Nanobody variants against HicB

A tryptophan at the end of a hydrophobic loop marks this site on the pilus assembly protein HicB from Mycobacteriaceae, with an acidic stretch of helix nearby. The structures and binding effects described here were all computed, and none was measured.

Target sequence: MTQYTYRAEWLPDEKEYIGRCLEFPLLWSRGLSAGAAIADIEKQVEQEVADLLASDMDPPESLTDRHYTGKFMVRASPMLHARLTVEATEQGVSLNQWVIQKLAGRPPVSLSDFY

Starting nanobody sequence: QVQLQESGGGLVQPGGSLRLSCAASGFTFSNYGMSWVRQAPGEGREWVSSIDGFDGSTYYADSVKGRFTIARDNVKNTLYLLMDSLKSDDTAVYYCARSATPRGTFRSWGQGTQVTVSS

The predicted pose of the binder on its target:
Amino acid sequence: MTQYTYRAEWLPDEKEYIGRCLEFPLLWSRGLSAGAAIADIEKQVEQEVADLLASDMDPPESLTDRHYTGKFMVRASPMLHARLTVEATEQGVSLNQWVIQKLAGRPPVSLSDFY
Amino acid sequence: QVQLQESGGGLVQPGGSLRLSCAASGFTFSNYGMSWVRQAPGEGREWVSSIDGFDGSTYYADSVKGRFTIARDNVKNTLYLLMDSLKSDDTAVYYCARSATPRGTFRSWGQGTQVTVSS
């Protein structure tokens, strides 16, 4: 079984929970409890995966059960690139270290906070 | 058994409009997203548009954005595609599909409906 990420949310206006799966954003379920909503969306996802495989199609890859290298490309405006470069220089850190601090929402103190 | 039947295609002039319909049965329509895909002669299938079953969020391929409108009627279990400002590049067989992801993998469930835009 592919390990997908599920969410349940209370809808006050409907007086019930909805279930969603992050990897299948167009599917949803409902239930009187969070557990029921999750069980139903899991069942829908299992059926959808089975249907895709029967058609020789690949299901979406799990967001959490895959290999991440920690390396990725970011395309930013030239102005943002320059601002981050100046800021990193002022802080005495590499651009990469400064970007990591910005993404984590912490002041730059040590890269060990991210490892 | 999931059944989808497309209709509403035809021959139109460039700049014209068509409305496609897809009648759905055999599943809980409102629990699933729905998509339109198309296949031009000699080409692979191309995703056109998707719509969420929960809040009606819509998604469009760049090639049709601003010209096509996807809609659904969860009471009548019917999916629609309103196509405006049609171009010759829109000539294709159009299929509806039950879908779980925008722009994701898809498959046809019916015979499709032919849209031909000719000058």
């Amino acid at each position: 079984m592919t390990q997908y990420t599920y969410r349940a949310e209370w809808l006050p206006d409907e007086k019930e929970y909805i279930g969603r799966c992050l990897e299948f954003p167009l599917l949803w379920s409902r239930g009187l409890s969070a557990g029921a909503a999750i069980a139903d969306i899991e069942k829908q996802v299992e059926q959808e995966v089975a249907d895709l495989l029967a058609s020789d199609m690949d299901p979406p890859e799990s967001l959490t059960d895959r290999h991440y290298t920690g390396k990725f490309m970011v395309r930013a405006s030239p102005m943002l690139h320059a601002r981050l470069t100046v800021e990193a220089t002022e802080q005495g850190v590499s651009l990469n270290q400064w970007v990591i601090q910005k993404l984590a929402g912490r002041p730059p103190v040590s890269l060990s906070d991210f490892y | 058994q999931v059944q989808l039947q497309e209709s509403g295609g035809g021959l139109v002039q460039p700049g014209g409009s068509l409305r496609l319909s897809c009648a759905a049965s055999g599943f809980t329509f409102s629990n699933y997203g729905m998509s339109w895909v198309r296949q031009a002669p000699g080409e692979g299938r191309e995703w056109v548009s998707s719509i969420d079953g929960f809040d009606g969020s819509t998604y469009y391929a760049d090639s049709v954005k601003g010209r096509f409108t996807i809609a659904r009627d969860n009471v009548k279990n019917t999916l629609y595609l309103l196509m405006d400002s049609l171009k010759s590049d829109d000539t294709a067989v159009y299929y509806c599909a039950r879908s779980a992801t925008p722009r994701g993998t898809f498959r046809s469930w019916g015979q499709g409906t032919q849209v031909t835009v000719s000058s």

Residues are numbered sequentially along each chain, not by an antibody scheme. In the starting model, the nanobody's CDR1 loop made backbone hydrogen bonds with target Leu26 and Trp28, CDR2 lay against Trp28 and nearby strands, and CDR3 reached from the hydrophobic loop to the helix. Each step edited the working design, meaning the best design up to that point.

Step 1. The Ser30Tyr variant was set against the starting design, and its predicted binding was about the same. Ser30 had bonded to target Trp28 through its backbone, which tyrosine could also supply, but the variant could not be placed reliably. The edit was dropped.

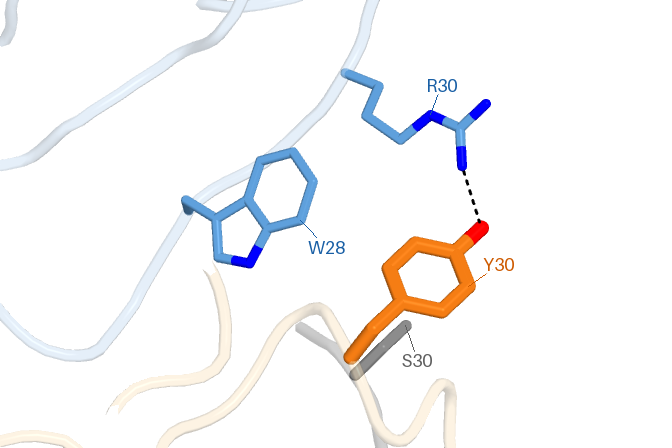
Ser30Tyr is shown near target Trp28 and Arg30, with the old side chain gray, the new one orange and target residues blue. The close-ups each come from a single predicted structure, whose polar contacts are dashed; the text goes by what most predictions agree on, which may be fewer bonds.

Step 2. Predicted binding by the Phe54Leu variant resembled that of the working design. Phe54 in CDR2 had rested on target Leu11, Ile18 and Trp28. A smaller hydrophobic side chain may serve on this patch, although leucine's own contacts were uncertain. Phe54 stayed.

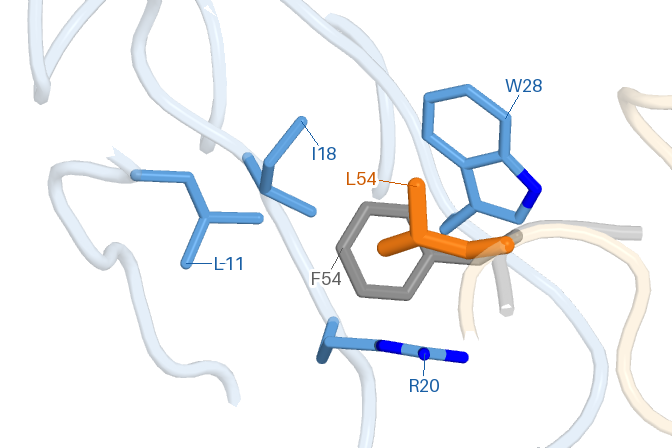
Phe54Leu is shown with target Leu11, Ile18, Arg20 and Trp28.

Step 3. For Asn31Ile with Ala100Ile, the computed outcome was a binder likely looser than the working design. Asn31 had paired backbones with target Trp28, and Ala100 with target Leu26. The alanine also nestled against target Phe24, Leu27 and Glu48, where isoleucine may be too bulky. Without a dependable pose or separate tests, neither edit could be blamed alone.

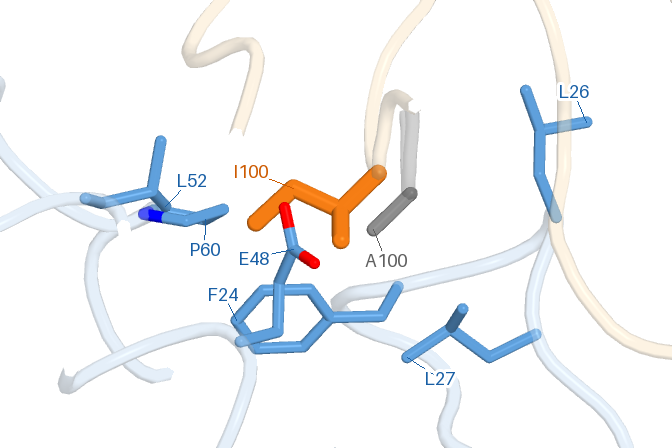
Ala100Ile is laid onto the earlier pose among target Phe24, Leu26, Leu27 and Glu48.

Step 4. Set against the working design, Ser99Ile was predicted to bind less well. Ser99 in CDR3 had only grazed target Leu26 and Leu27. A branched side chain might disturb the backbone bond of its neighbour Ala100, but the model was too uncertain to show this.

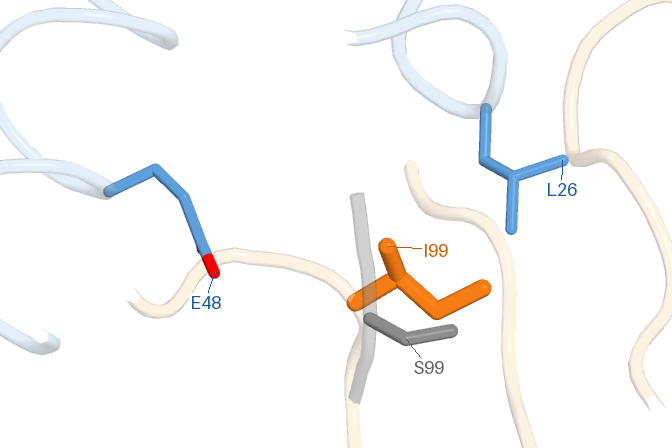
Ser99Ile is laid onto the earlier pose near target Leu26 and Glu48.

Step 5. Modelled binding with Tyr32Asn and Gly33Val trailed that of the working design. Tyr32 had leaned on target Leu27, while Gly33 shared a backbone hydrogen bond with target Leu26. Losing the ring or crowding that bond could each be costly, though no trustworthy pose emerged.

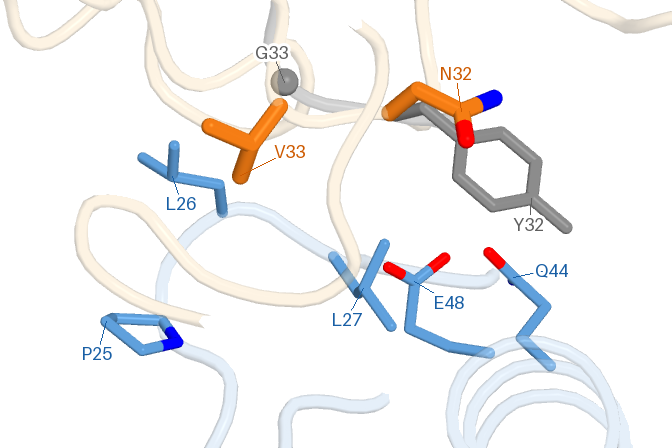
Tyr32Asn and Gly33Val are laid onto the earlier pose near target Leu26, Leu27 and Gln44.

Step 6. Gly53Trp with Ser99Met gave a binder predicted to be looser than the working design. Gly53 had brushed target Trp28, and Ser99 target Leu26 and Leu27. The new contacts were unresolved, but one or both positions may lack room for a large side chain.

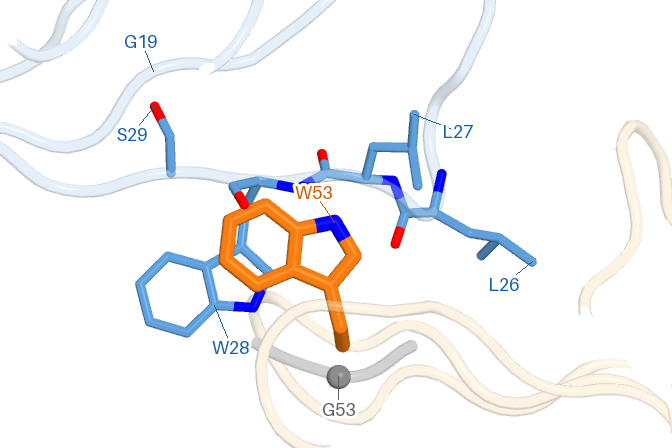
Gly53Trp is laid onto the earlier pose near target Leu26, Leu27 and Trp28.

Step 7. The variant carrying Tyr59Arg and Arg98Ala was compared with the working design, and its predicted binding was inferior. Tyr59 had scarcely reached target Leu26, whereas Arg98 formed a salt bridge with target Asp51. Removing that charge pair is a plausible cause, but the edits came together and the pose was uncertain.

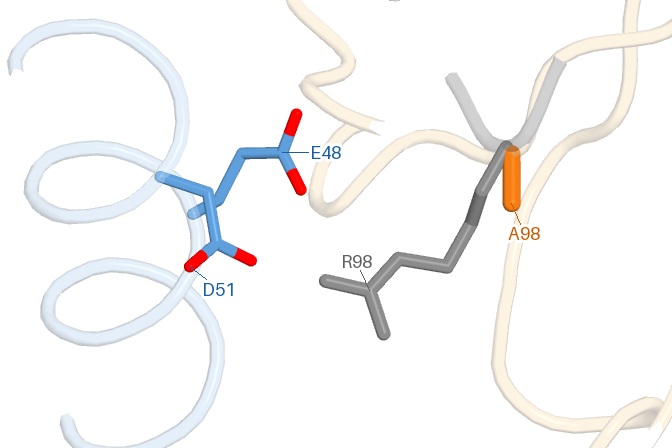
Arg98Ala is laid onto the earlier pose beside target Glu48 and Asp51.

Step 8. Predicted binding by the Thr105Pro variant far surpassed that of the working design. Thr105 in CDR3 had lain against target Met57, and proline kept that contact while adding target Leu52. Its nonpolar ring probably suited these hydrophobic partners and may also have stiffened the loop. This variant became the working design.

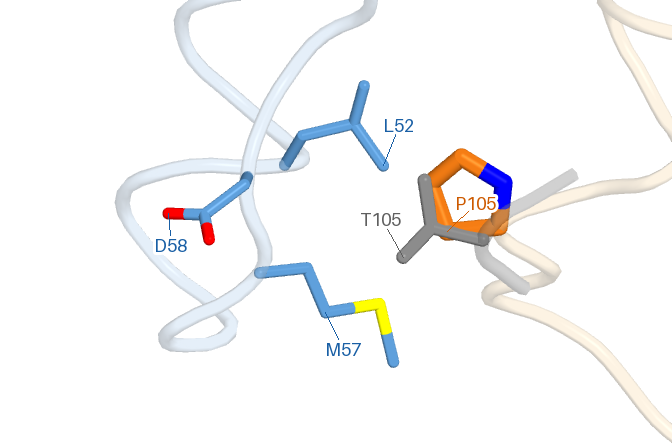
Thr105Pro is shown with target Leu52, Met57 and Asp58.

Step 9. For Asp52Glu, the computed outcome was a binder likely looser than the new working design. Both acids at this CDR2 position formed a salt bridge with target Arg20 and pressed against target Leu26, so the contacts did not explain the decline.

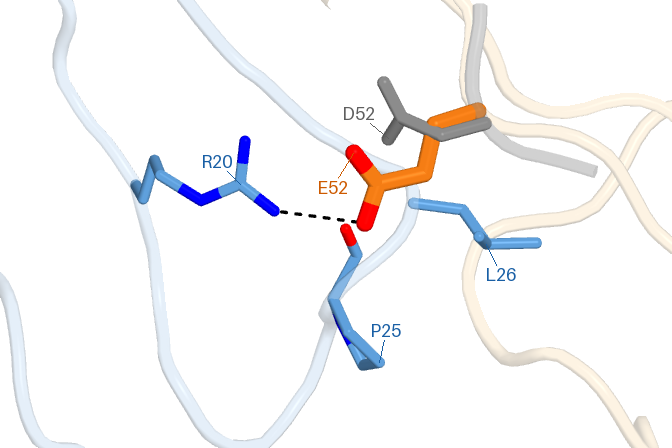
Asp52Glu is shown with target Arg20, Pro25 and Leu26.

Step 10. Set against the working design, Asn31Asp with Thr101Ala showed inferior predicted binding. Binder position 31, by now only skimming the target, remained marginal. Alanine gave up Thr101's packing against target Phe24, and binder Ser30 lost its bond to target Trp28. These losses may have outweighed a new contact between binder Pro105 and target Pro60.

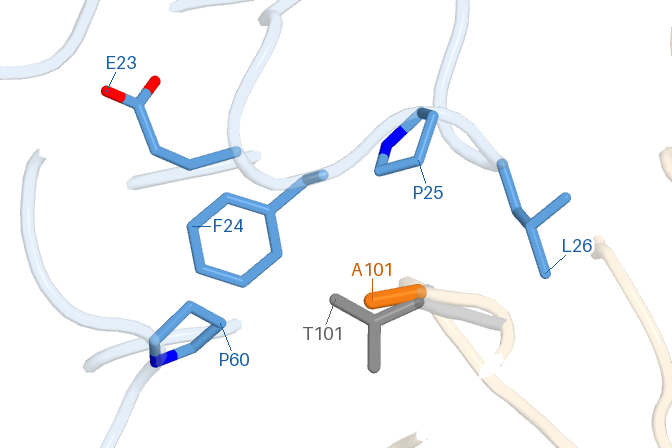
Thr101Ala is shown with target Glu23, Phe24, Pro25 and Leu26.

Step 11. Modelled binding by the Phe54Met variant resembled that of the working design. Methionine covered target Leu11, Ile18 and Trp28 as phenylalanine had, and also reached target Arg20. Together with the leucine result, this suggested that the patch did not require an aromatic ring. Phe54 was retained.

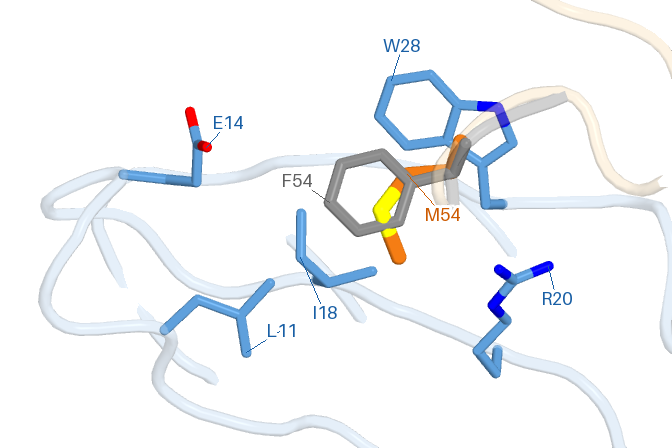
Phe54Met is shown with target Leu11, Ile18, Arg20 and Trp28.

Step 12. Ile51Leu with Pro105Phe gave a binder predicted to be far looser than the working design. Ile51 had made only glancing contact with target Leu26, while Pro105 sat against target Leu52 and Met57. The variant had no reliable placement. Losing proline's compact, rigid ring may have mattered, but Ile51Leu could have contributed.

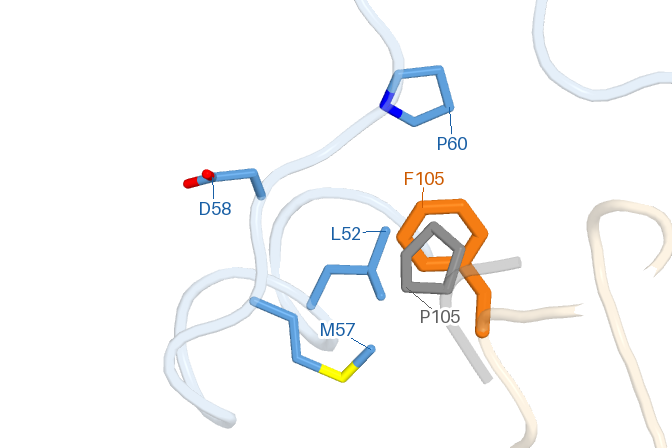
Pro105Phe is shown with target Leu52, Met57, Asp58 and Pro60.

Step 13. The variant carrying Ser50Val and Arg107Ser was set against the working design, and its predicted binding was superior. Binder position 50 stayed at the fringe of target Leu26. Arg107 had formed salt bridges with target Glu48 and Asp51, whereas serine hydrogen-bonded to Glu48 and kept the packing against target Asp51 and Leu52. Elsewhere, binder Asn31 gained backbone bonds to target Trp28 and Gln44, and binder Tyr32 also met Gln44, although binder Asp52 lost its bridge to target Arg20. The pair may have let CDR1 settle closer, and both edits were carried forward.

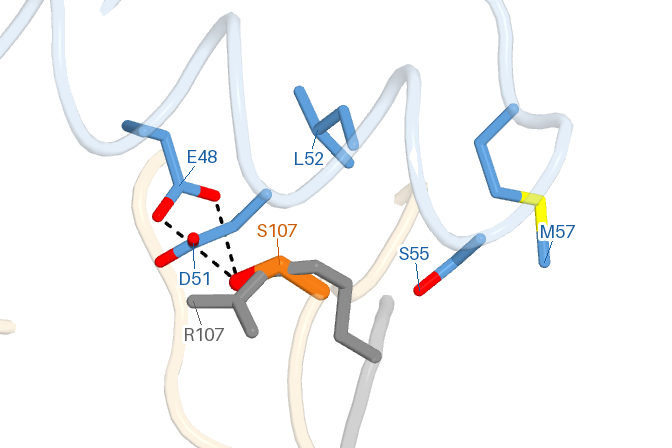
Arg107Ser is shown with target Glu48, Asp51, Leu52 and Ser55.

Step 14. Predicted binding with Gly53Ile and Thr101Trp fell far behind that of the working design. Isoleucine pressed on target Trp28, which glycine had only brushed. Tryptophan kept threonine's contact with target Phe24, added Pro25, Leu52 and Pro60, and bonded to the Glu23 backbone. However, binder Phe54, Ala100 and Pro102 lost their packing against target Arg20, Phe24 and Pro25, respectively. The added bulk may have displaced well-seated neighbours.

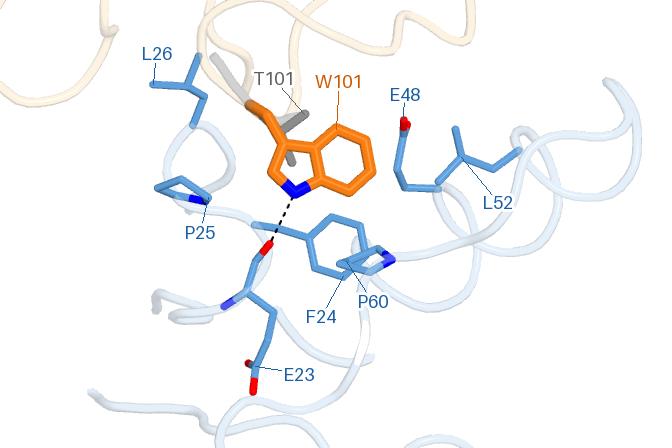
Thr101Trp is shown with target Glu23, Phe24, Pro25, Leu52 and Pro60.

Step 15. For Gly53Ser alone, the computed outcome was a binder likely looser than the working design. Serine added hydrogen bonds to target Trp28 and the Leu26 backbone, but binder Asn31 lost its bonds to target Trp28 and Gln44. Even a small side chain here seemed to unsettle CDR1, consistent with the poorer variants carrying tryptophan or isoleucine.

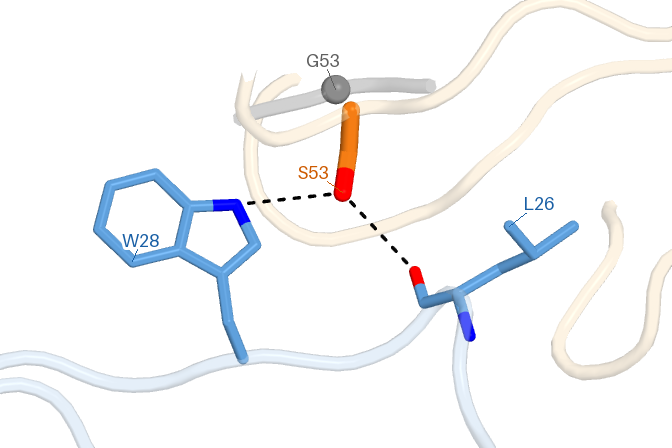
Gly53Ser is shown with target Leu26 and Trp28.

Step 16. Compared with the working design, Pro102Leu with Phe106Tyr was about equal in predicted binding. Leucine kept proline's contact with target Leu26 but not Pro25, and binder position 106 remained peripheral to target Leu52 and Met57. Binder Asn31 lost its bond to target Trp28, and binder Thr101 its packing against target Phe24, at no evident cost. Neither edit was kept.

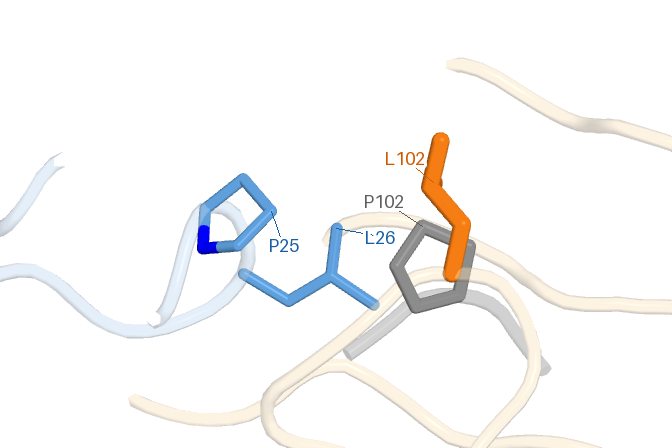
Pro102Leu is shown with target Pro25 and Leu26.

Step 17. Modelled binding with Ser30Ile and Pro102Val resembled that of the working design. Isoleucine preserved the backbone bond to target Trp28 and added packing there, while valine largely withdrew from target Pro25 and Leu26. Binder Asn31 and Gly33 lost their backbone pairing with the target loop. Gains and losses may have balanced, and the working design stood.

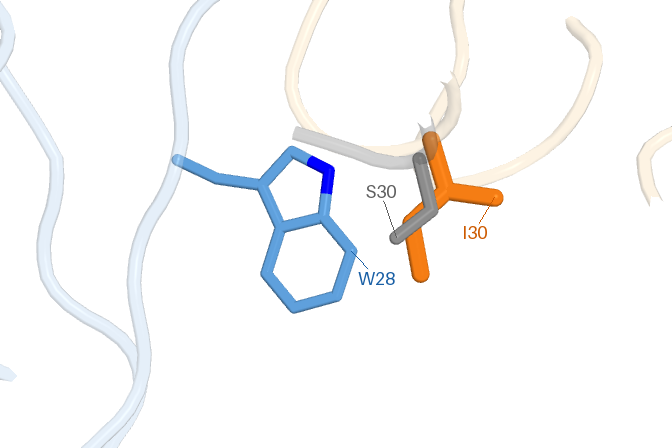
Ser30Ile is shown with target Trp28.

The best design overall carried Ser50Val, Thr105Pro and Arg107Ser. It was predicted to bind far better than the start, and its interface was modelled with moderate confidence.

Final nanobody sequence: QVQLQESGGGLVQPGGSLRLSCAASGFTFSNYGMSWVRQAPGEGREWVSVIDGFDGSTYYADSVKGRFTIARDNVKNTLYLLMDSLKSDDTAVYYCARSATPRGPFSSWGQGTQVTVSS

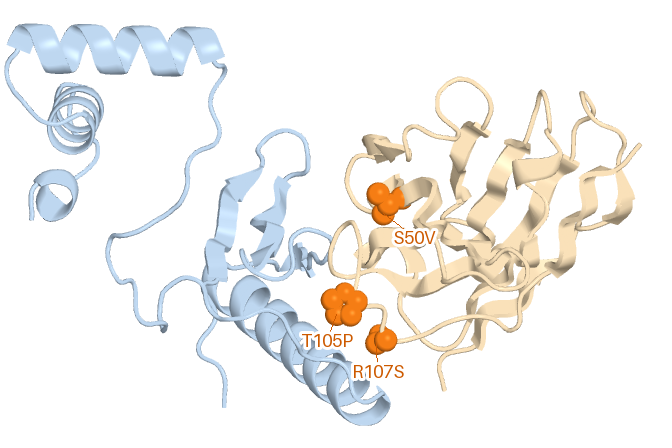
The final complex is shown with the target pale blue, the binder pale orange and the side chains that differ from the start as orange spheres.

The predictions favored a binder whose backbone at positions 30, 31, 33 and 100 hydrogen-bonded to target Leu26 and Trp28, with hydrophobic contacts around those bonds. Proline at binder position 105, against target Leu52 and Met57, gave the clearest gain, while phenylalanine, methionine and leucine served about equally at position 54. Facing target Glu48 and Asp51, the favored design kept Arg98 and placed serine at 107, a change tested only alongside Val50.

The predictions also favored keeping binder Gly53 and Ser99 small and Asp52 short. Combined edits argued more tentatively against adding bulk at binder positions 33, 100 and 101, or removing Tyr32 or Arg98. Extra contacts were not favored when they came at the expense of the existing fit along the target's hydrophobic loop.